# Side-chain requirements of a minibinder against HmoA

The starting design was a 94-residue minibinder modelled against the heme-degrading monooxygenase HmoA from Paenibacillus.

Target sequence: MNNESIHHMIIFSLQHEAGSEAAEAFMRDAEHQLTKIPGVKQFRAFRLKPNNHMDYGISMVFDSQEDYAAYASHPLHDDFENLRWKREATRAMVIDYDY

Starting design: EKEKEFDAELDEGGKFLRLNIKGYTPKDILKHLKVIYKFLTSDLDDKEYLKALKKKFKKYEPEMIKMMESGDKDPEKMMSVLIKYIEEIIEILQ

Backbone model:
């Protein structure tokens, strides 16, 4: 019997100043686009305290490895990764764990 | 997703870290604690955050060493330490 959920957490900074219109647009676009993907649960987007070099966080949960794999290969995910993430992220820590 | 799925993978520039946490021995968990700590403190010049991050690392490092010496291998216990560390780090950063 397998009860494992996959937790996907990203702590990151962007080329945009934290709190700027461009940074806030990135965060809104990420939430809007990524939450359309089937299997995404407990989506959170949050701003970190000023004066650290990591500015934002996103987290989500998947019920299974299959759901996470489908997310990772979904066209909406690939579009966001290629058109936004790769161009705008400047530092990131991505943590995946099953619990 | 491009390359091998290691426990931890840091790019050449030191800017992008990916942790795929699959091993739950005390040694594995301690390794993850160290990697996260080193990444978050790299190039960080905020003294209060440095102090807080160091304090959290030093809180959990002896616990993992103790578990390693005792031979405790309960995966739920190991993962709970890592999750608690991660959550407390996020709390510091928020």
């Amino acid at each position: 019997m397998n009860n494992e959920s996959i937790h996907h957490m990203i702590i990151f900074s962007l080329q945009h100043e934290a709190g700027s219109e461009a940074a806030e647009a990135f965060m809104r676009d990420a939430e809007h686009q990524l939450t359309k993907i089937p299997g995404v649960k407990q989506f959170r987007a949050f701003r970190l305290k000023p004066n650290n070099h990591m500015d934002y966080g996103i987290s989500m949960v998947f019920d299974s490895q299959e759901d996470y794999a489908a997310y990772a290969s979904h066209p909406l995910h690939d579009d966001f990764e290629n058109l936004r993430w790769k161009r705008e992220a400047t530092r990131a820590m991505v943590i995946d764990y099953d619990y | 997703e491009k390359e091998k799925e290691f426990d931890a993978e840091l790019d050449e520039g030191g800017k992008f870290l990916r942790l795929n946490i699959k091993g739950y021995t005390p040694k594995d968990i301690l390794k993850h604690l160290k990697v996260i700590y080193k990444f978050l403190t790299s190039d960080l010049d905020d003294k209060e955050y440095l102090k807080a991050l160091k304090k959290k690392f030093k809180k959990y490092e002896p616990e993992m060493i103790k578990m390693m010496e005792s031979g405790d291998k309960d995966p739920e216990k190991m993962m709970s330490v890592l999750i608690k560390y991660i959550e407390e780090i996020i709390e510091i950063l928020q």

The binder's second strand paired with the target's C-terminal strand through backbone hydrogen bonds to target Ala92, Val94 and Asp96. Its first helix covered target Met93, its second met the target loop around Asn51, and its third lay against target Met9, Leu48 and Tyr97.

All structures, and every gain, loss or neutral effect described, were computational estimates rather than measurements. Each design was built from and compared with the working design, the best available at that point. Residues belong to the binder unless assigned to the target.

## Met79 to Arg, Ile83 to Val and Ile90 to Val

Following these mutations, the target was predicted to be bound better than by the starting design. Met79 had only grazed the target, whereas Arg79 rested against target Tyr99. Val83 kept its contacts with target Tyr97 and Tyr99, and Val90 exchanged target Ile11 for Phe46 while retaining Met9. The smaller valines may have let the third helix settle, although no mutation was isolated. All three entered the working design.

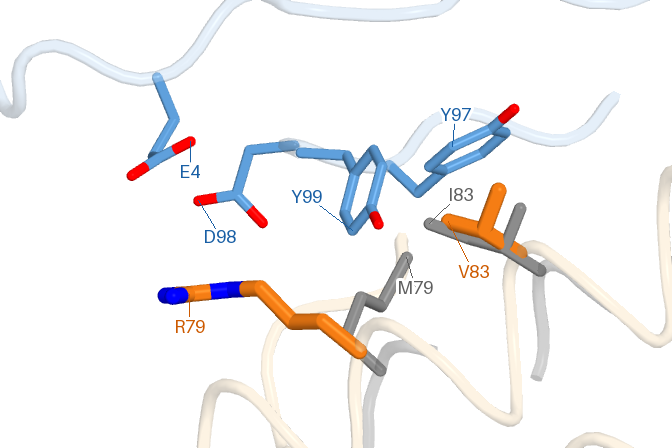
Met79 to Arg and Ile83 to Val beside target Tyr97 and Tyr99, with old side chains gray, new ones orange and target residues blue. Throughout, dashed lines are the polar contacts of just the one model drawn; the text counts only contacts that most of the models share.

## Val83 to Ile, Ile86 to Met and Ile92 to Ala

These mutations probably left the binder holding the target less tightly in the model. Ile83 touched the same tyrosines as valine, and Ala92 made a backbone hydrogen bond to target Lys49. Met86, however, left target Met9 and Tyr97 for Ile95, perhaps loosening the helix. The working design was retained.

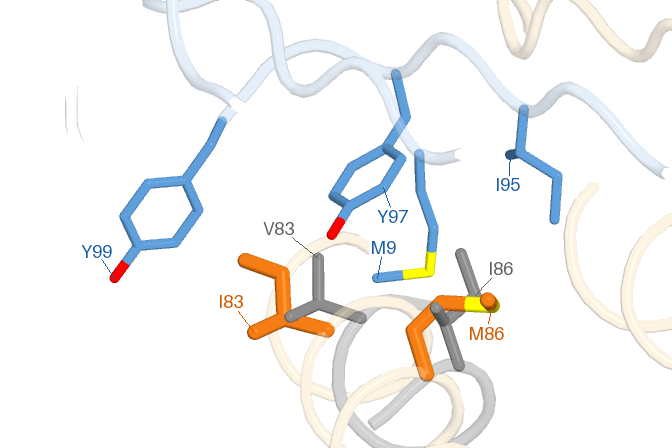
Ile86 to Met and Val83 to Ile near target Met9, Ile95 and Tyr97.

## Leu19 to Val, Asp46 to Pro and Tyr49 to Phe

This combination rendered the binder far less potent in predicted binding, and it was discarded. Leu19 had paired with the target strand and touched its Ile95, while Asp46 and Tyr49 had bordered target Asn51. The new complex could not be modelled reliably, so contacts offered no explanation.

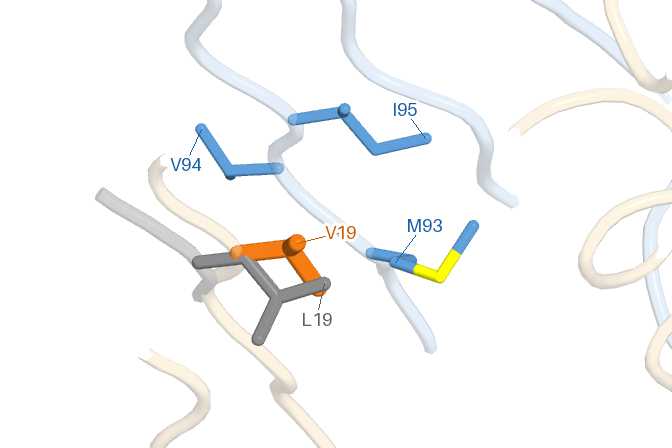
Leu19 to Val beside target Met93, Val94 and Ile95.

## Phe16 to Tyr, Ser42 to Ile and Leu44 to Asn

With these mutations, the target was expected to be bound worse than by the working design. Phe16 had spread across target residues Ala89 to Ala92, whereas Tyr16 hydrogen-bonded to the backbone of the former and packed only against the latter. Ile42 and Asn44 formed new hydrogen bonds in the target loop, but these apparently did not repay the lost packing. None was kept.

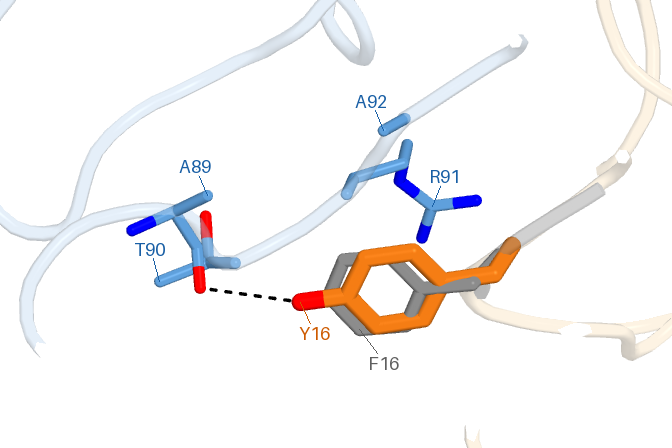
Phe16 to Tyr against target Ala89, Thr90, Arg91 and Ala92.

## Ile36 to Val, Leu44 to Tyr and Tyr49 to Asn

This set probably left the binder with a much looser modelled grip, and it was dropped. The shorter Val36 no longer reached target Ile95, Tyr44 lost target His53, and Asn49 replaced aromatic packing with a hydrogen bond to target Asn52. Reduced nonpolar contact at all three sites was a plausible cause.

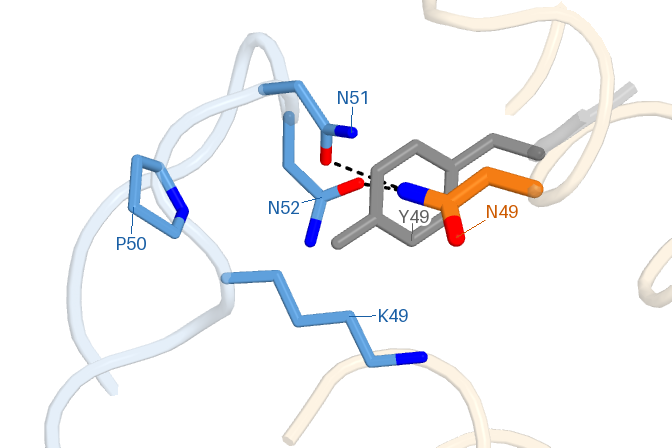
Tyr49 to Asn beside target Lys49, Asn51 and Asn52.

## Leu19 to Phe, Tyr24 to Glu and Glu76 to Asp

These mutations made the binder far less potent by computed affinity, and were rejected. Phe19 preserved strand pairing and added target Met93, and Asp76 escaped a like-charge approach to target Glu4. Glu24, however, lost the tyrosine's hydrogen bond to the backbone of target Asp98, whose negative charge may have repelled it.

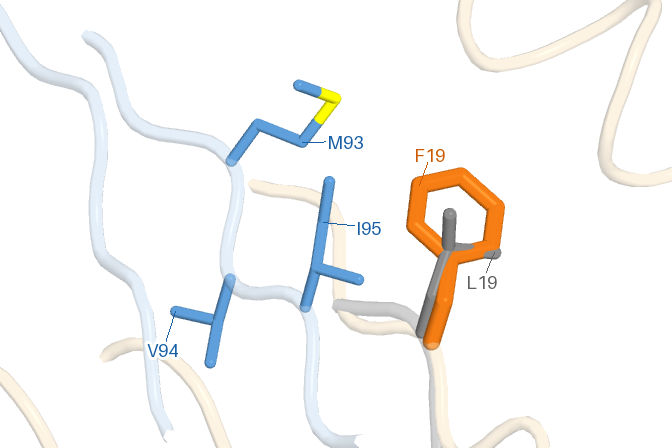
Leu19 to Phe near target Met93 and Ile95.

## Glu3 to Asp, Leu40 to Ile and Tyr49 to Phe

Following these mutations, the target was predicted to be bound about as well as by the working design, which stayed in place. Position 3 remained outside the interface, Ile40 still covered target Met93, and Phe49 still met target Lys49 and Asn51. The tyrosine hydroxyl thus seemed dispensable, making Phe49 an unlikely sole cause of the earlier loss.

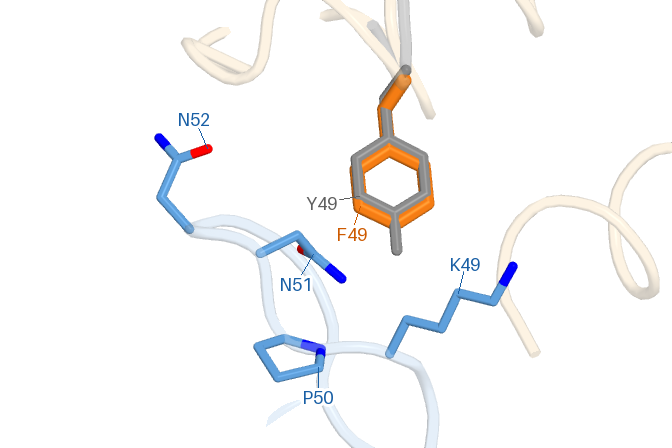
Tyr49 to Phe beside target Lys49 and Asn51.

## Phe16 to Met, Tyr49 to His and Ser80 to Gly

This design probably bound the target less tightly in the model, and it was set aside. Met16 preserved the phenylalanine's partners and Gly80 stayed peripheral, but His49 lost target Asn51. Methionine's flexibility and glycine's poor helix propensity might also have carried costs that contacts would not reveal.

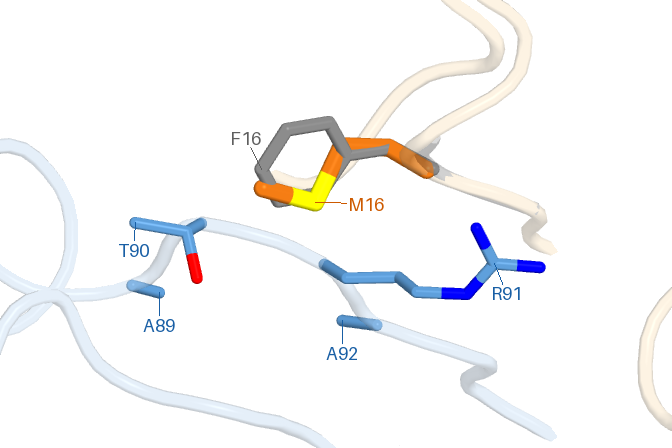
Phe16 to Met against target Ala89, Thr90, Arg91 and Ala92.

## Asp43 to Asn, Tyr49 to Ile and Pro75 to Lys

These mutations rendered the binder more potent in predicted binding. Asn43 exchanged a backbone hydrogen bond to target His53 for hydrogen bonding and packing with target Arg91. Ile49 gave up target Lys49 but retained Asn51, and position 75 remained clear of the target. Nearby, Leu44 gained target Asn51 and Met54, and Asp45 paired with that asparagine's backbone, suggesting a closer fit between the loops. All three mutations joined the working design.

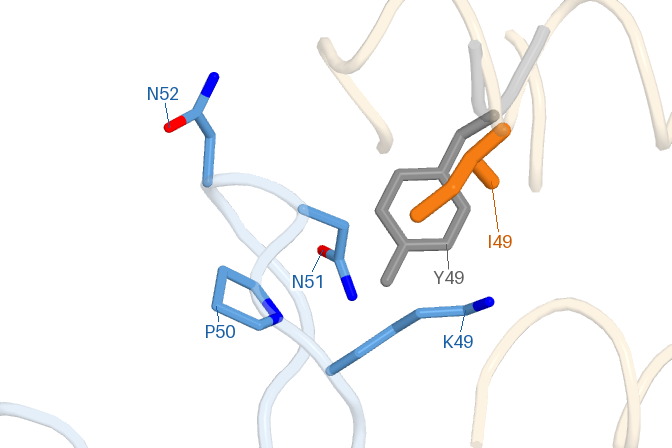
Tyr49 to Ile beside target Lys49, Pro50 and Asn51.

## Lys15 to Tyr, Lys22 to Val and Arg79 to Ala

After these mutations, the target was expected to be bound far worse, so none was adopted. Tyr15 removed a like charge near target Arg91, and position 22 made no lasting contact. Ala79 lost the salt bridges that arginine made in the working design with target Glu4 and Asp98. The binder also shifted and Asp45 lost its loop hydrogen bonds, so the cause could not be localized.

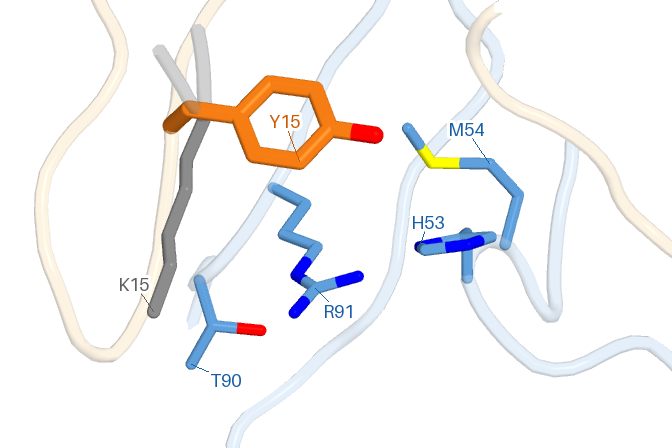
Lys15 to Tyr near target Thr90 and Arg91.

## Ile21 to Phe, Tyr24 to Val and Ile36 to Leu

These changes probably left the modelled complex much less tightly bound, and were abandoned. Phe21 added target Ile95, and Leu36 preserved its partners. Val24, short and lacking a hydroxyl, lost all contact with target Asp98, again implicating the tyrosine, although Asp45 also lost its loop hydrogen bonds.

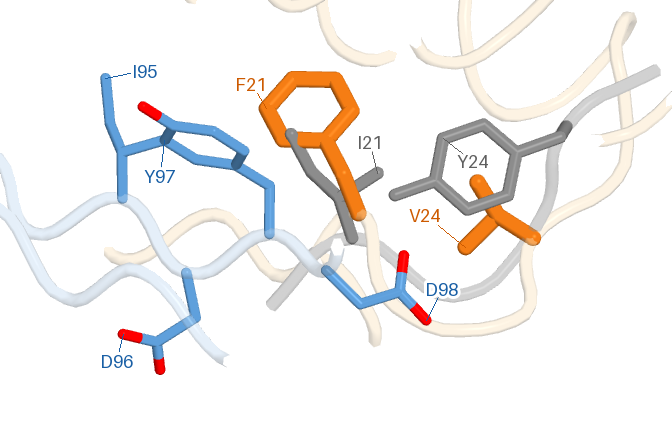
Ile21 to Phe and Tyr24 to Val along target Ile95, Tyr97 and Asp98.

## Leu19 to Ile, Lys27 to Glu and Met78 to Ala

This combination rendered the binder neither appreciably more nor less potent in predicted binding, and the working design stood. Ile19 maintained the backbone hydrogen bonds to target Val94 and Asp96, presumably because it matched leucine in size and hydrophobicity. Positions 27 and 78 lay outside the interface.

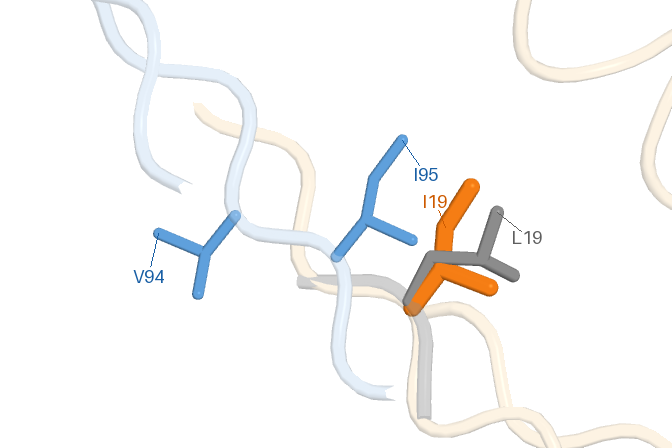
Leu19 to Ile beside target Val94 and Ile95.

## Asn20 to Lys, Leu93 to His and Gln94 to Val

Following these mutations, the target was predicted to be bound worse, and they were not retained. Position 20 remained marginal, but His93 lost both the packing against target Leu48 and the backbone pairing with target Lys49, while Val94 lost target Phe46. A polar ring probably suited this nonpolar patch poorly.

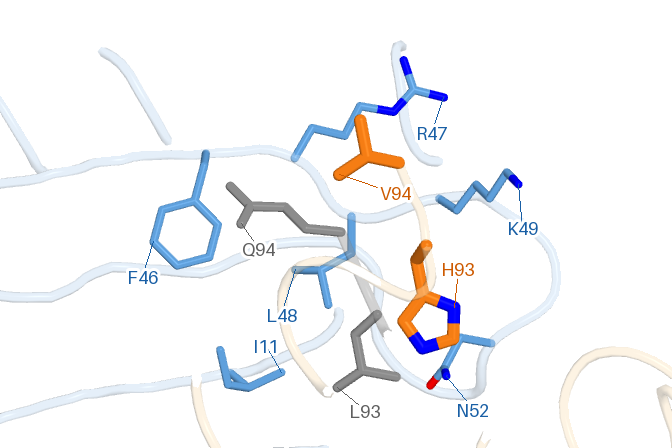
Leu93 to His and Gln94 to Val near target Phe46, Leu48 and Lys49.

## Leu44 to Gln, Val83 to Leu and Leu93 to Met

These mutations probably left the binder less tightly attached in the model, and were discarded. Leu83 and Met93 preserved their contacts, but polar Gln44 gave up leucine's packing against target Asn51 and Met54. Neighbouring Asn43 and Asp45 also lost hydrogen bonds, suggesting that Leu44 helped to seat the loop.

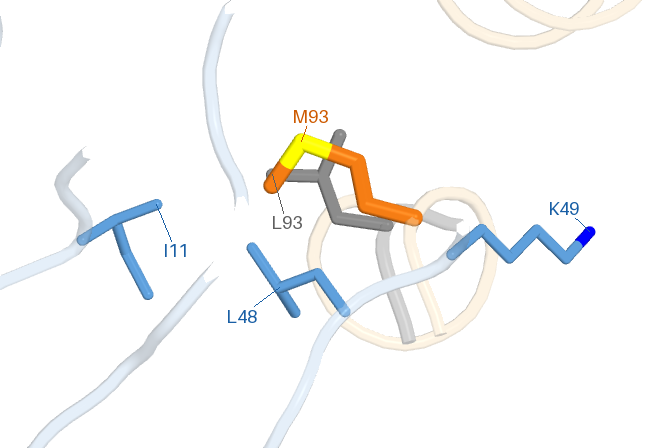
Leu93 to Met beside target Ile11, Leu48 and Lys49.

## Ile21 to His, Lys22 to Thr and Ile86 to Tyr

This set made the binder far less potent by computed affinity, and it was dropped. His21 still touched target Tyr97, but a side-chain hydrogen bond replaced its backbone pairing with target Asp96. Thr22 stayed clear of the target, while Tyr86 exchanged target Met9 for Ile95. Both rings may have fitted poorly where isoleucines had sat.

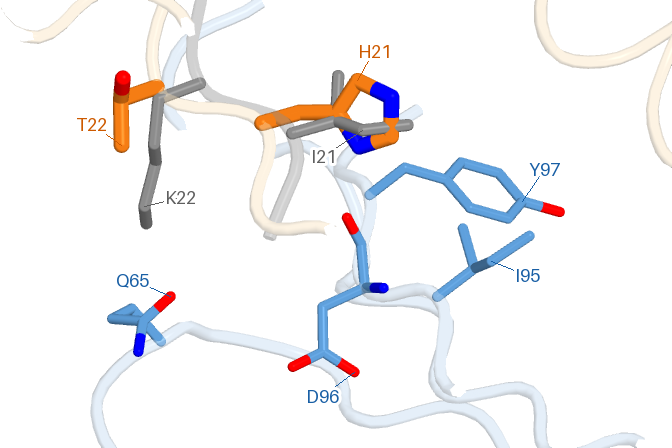
Ile21 to His and Lys22 to Thr near target Asp96 and Tyr97.

## Lys15 to Asn, Asp45 to Gly and Arg79 to Met

With these mutations, the target was expected to be bound about as well as by the working design, which was kept. Asn15 retained its pairing with target Ala92 without placing a positive charge near target Arg91. Gly45 lost the loop hydrogen bonds, and Met79 traded salt bridges for packing against target Tyr97 and Tyr99. Either those polar contacts were dispensable or the gains offset their loss.

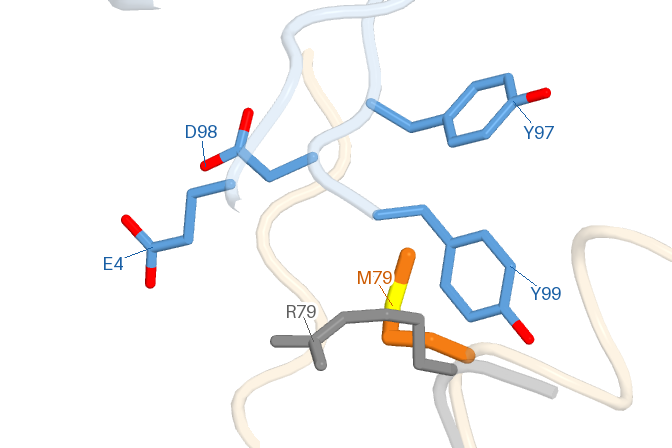
Arg79 to Met among target Glu4, Tyr97, Asp98 and Tyr99.

## Leu19 to Lys, Tyr24 to Phe and Ile36 to Thr

These mutations probably left the binder holding the target far less tightly in the model, and were rejected. Lys19 kept its strand pairing but brought charge to a nonpolar site, Phe24 lost target Asp98, and Thr36 abandoned target Met93 and Ile95 for a hydrogen bond to Tyr97. The binder shifted, consistent with a disrupted hydrophobic centre.

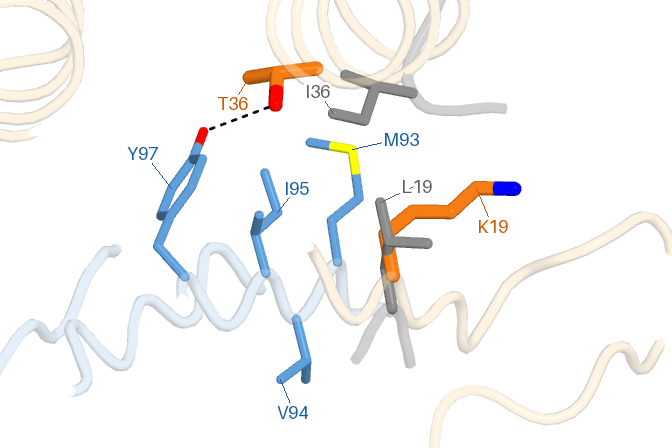
Leu19 to Lys and Ile36 to Thr near target Met93, Ile95 and Tyr97.

## Lys15 to Leu, Tyr24 to Phe and Ile86 to Gln

This combination rendered the binder far less potent in predicted binding, and it was not adopted. No trustworthy placement emerged, so new contacts were unknown. Removing the hydroxyl that bonded target Asp98, or placing an amide against target Met9 and Tyr97, could have contributed.

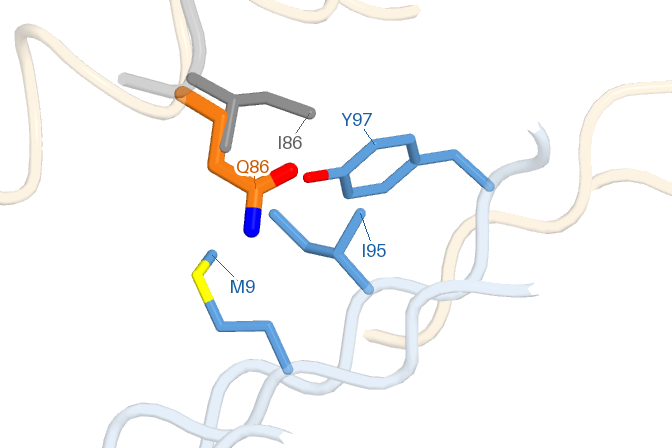
Ile86 to Gln near target Met9, Ile95 and Tyr97, with the variant laid onto the earlier design's pose.

## The final design and the preferences of HmoA

The best design carried Asp43 to Asn, Tyr49 to Ile, Pro75 to Lys, Met79 to Arg, Ile83 to Val and Ile90 to Val. It was predicted to bind far better than the starting design, with a confidently modelled interface.

Final design: EKEKEFDAELDEGGKFLRLNIKGYTPKDILKHLKVIYKFLTSNLDDKEILKALKKKFKKYEPEMIKMMESGDKDKEKMRSVLVKYIEEIVEILQ

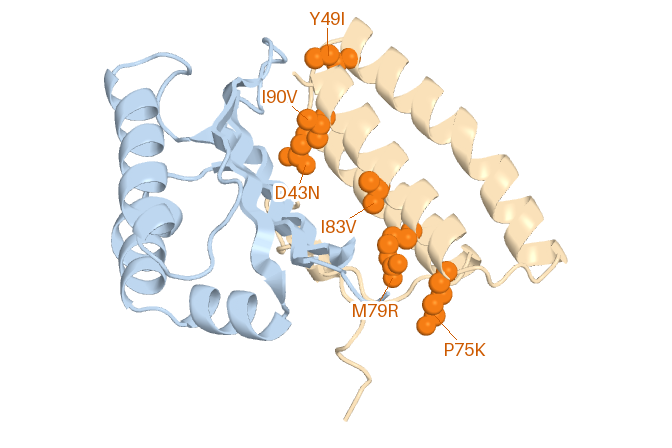
The final complex, with the target pale blue, the binder pale orange and side chains differing from the start as orange spheres.

Because mutations came in groups, individual preferences remained inferences. The predictions favored continuous backbone pairing from position 15 to 21 along the target strand, with Phe16, leucine or isoleucine at 19, and Ile21. They favored Tyr24 against target Asp98, as every design replacing it fared far worse. The target's nonpolar surface suited aliphatic residues: Ile36 over target Met93 and Ile95, and Val83, Ile86, Val90 and Leu93 along the third helix. Asn43 suited target Arg91, Leu44 and a hydrophobic residue at 49 suited the target's Asn51 loop, and position 79 accepted a long side chain, arginine or methionine.

The predictions argued against polar replacements at 19, 36, 44, 86 and 93, aromatic rings at 19, 21 and 86, and anything larger than valine at 83. New hydrogen bonds generally did not appear to compensate for lost nonpolar packing.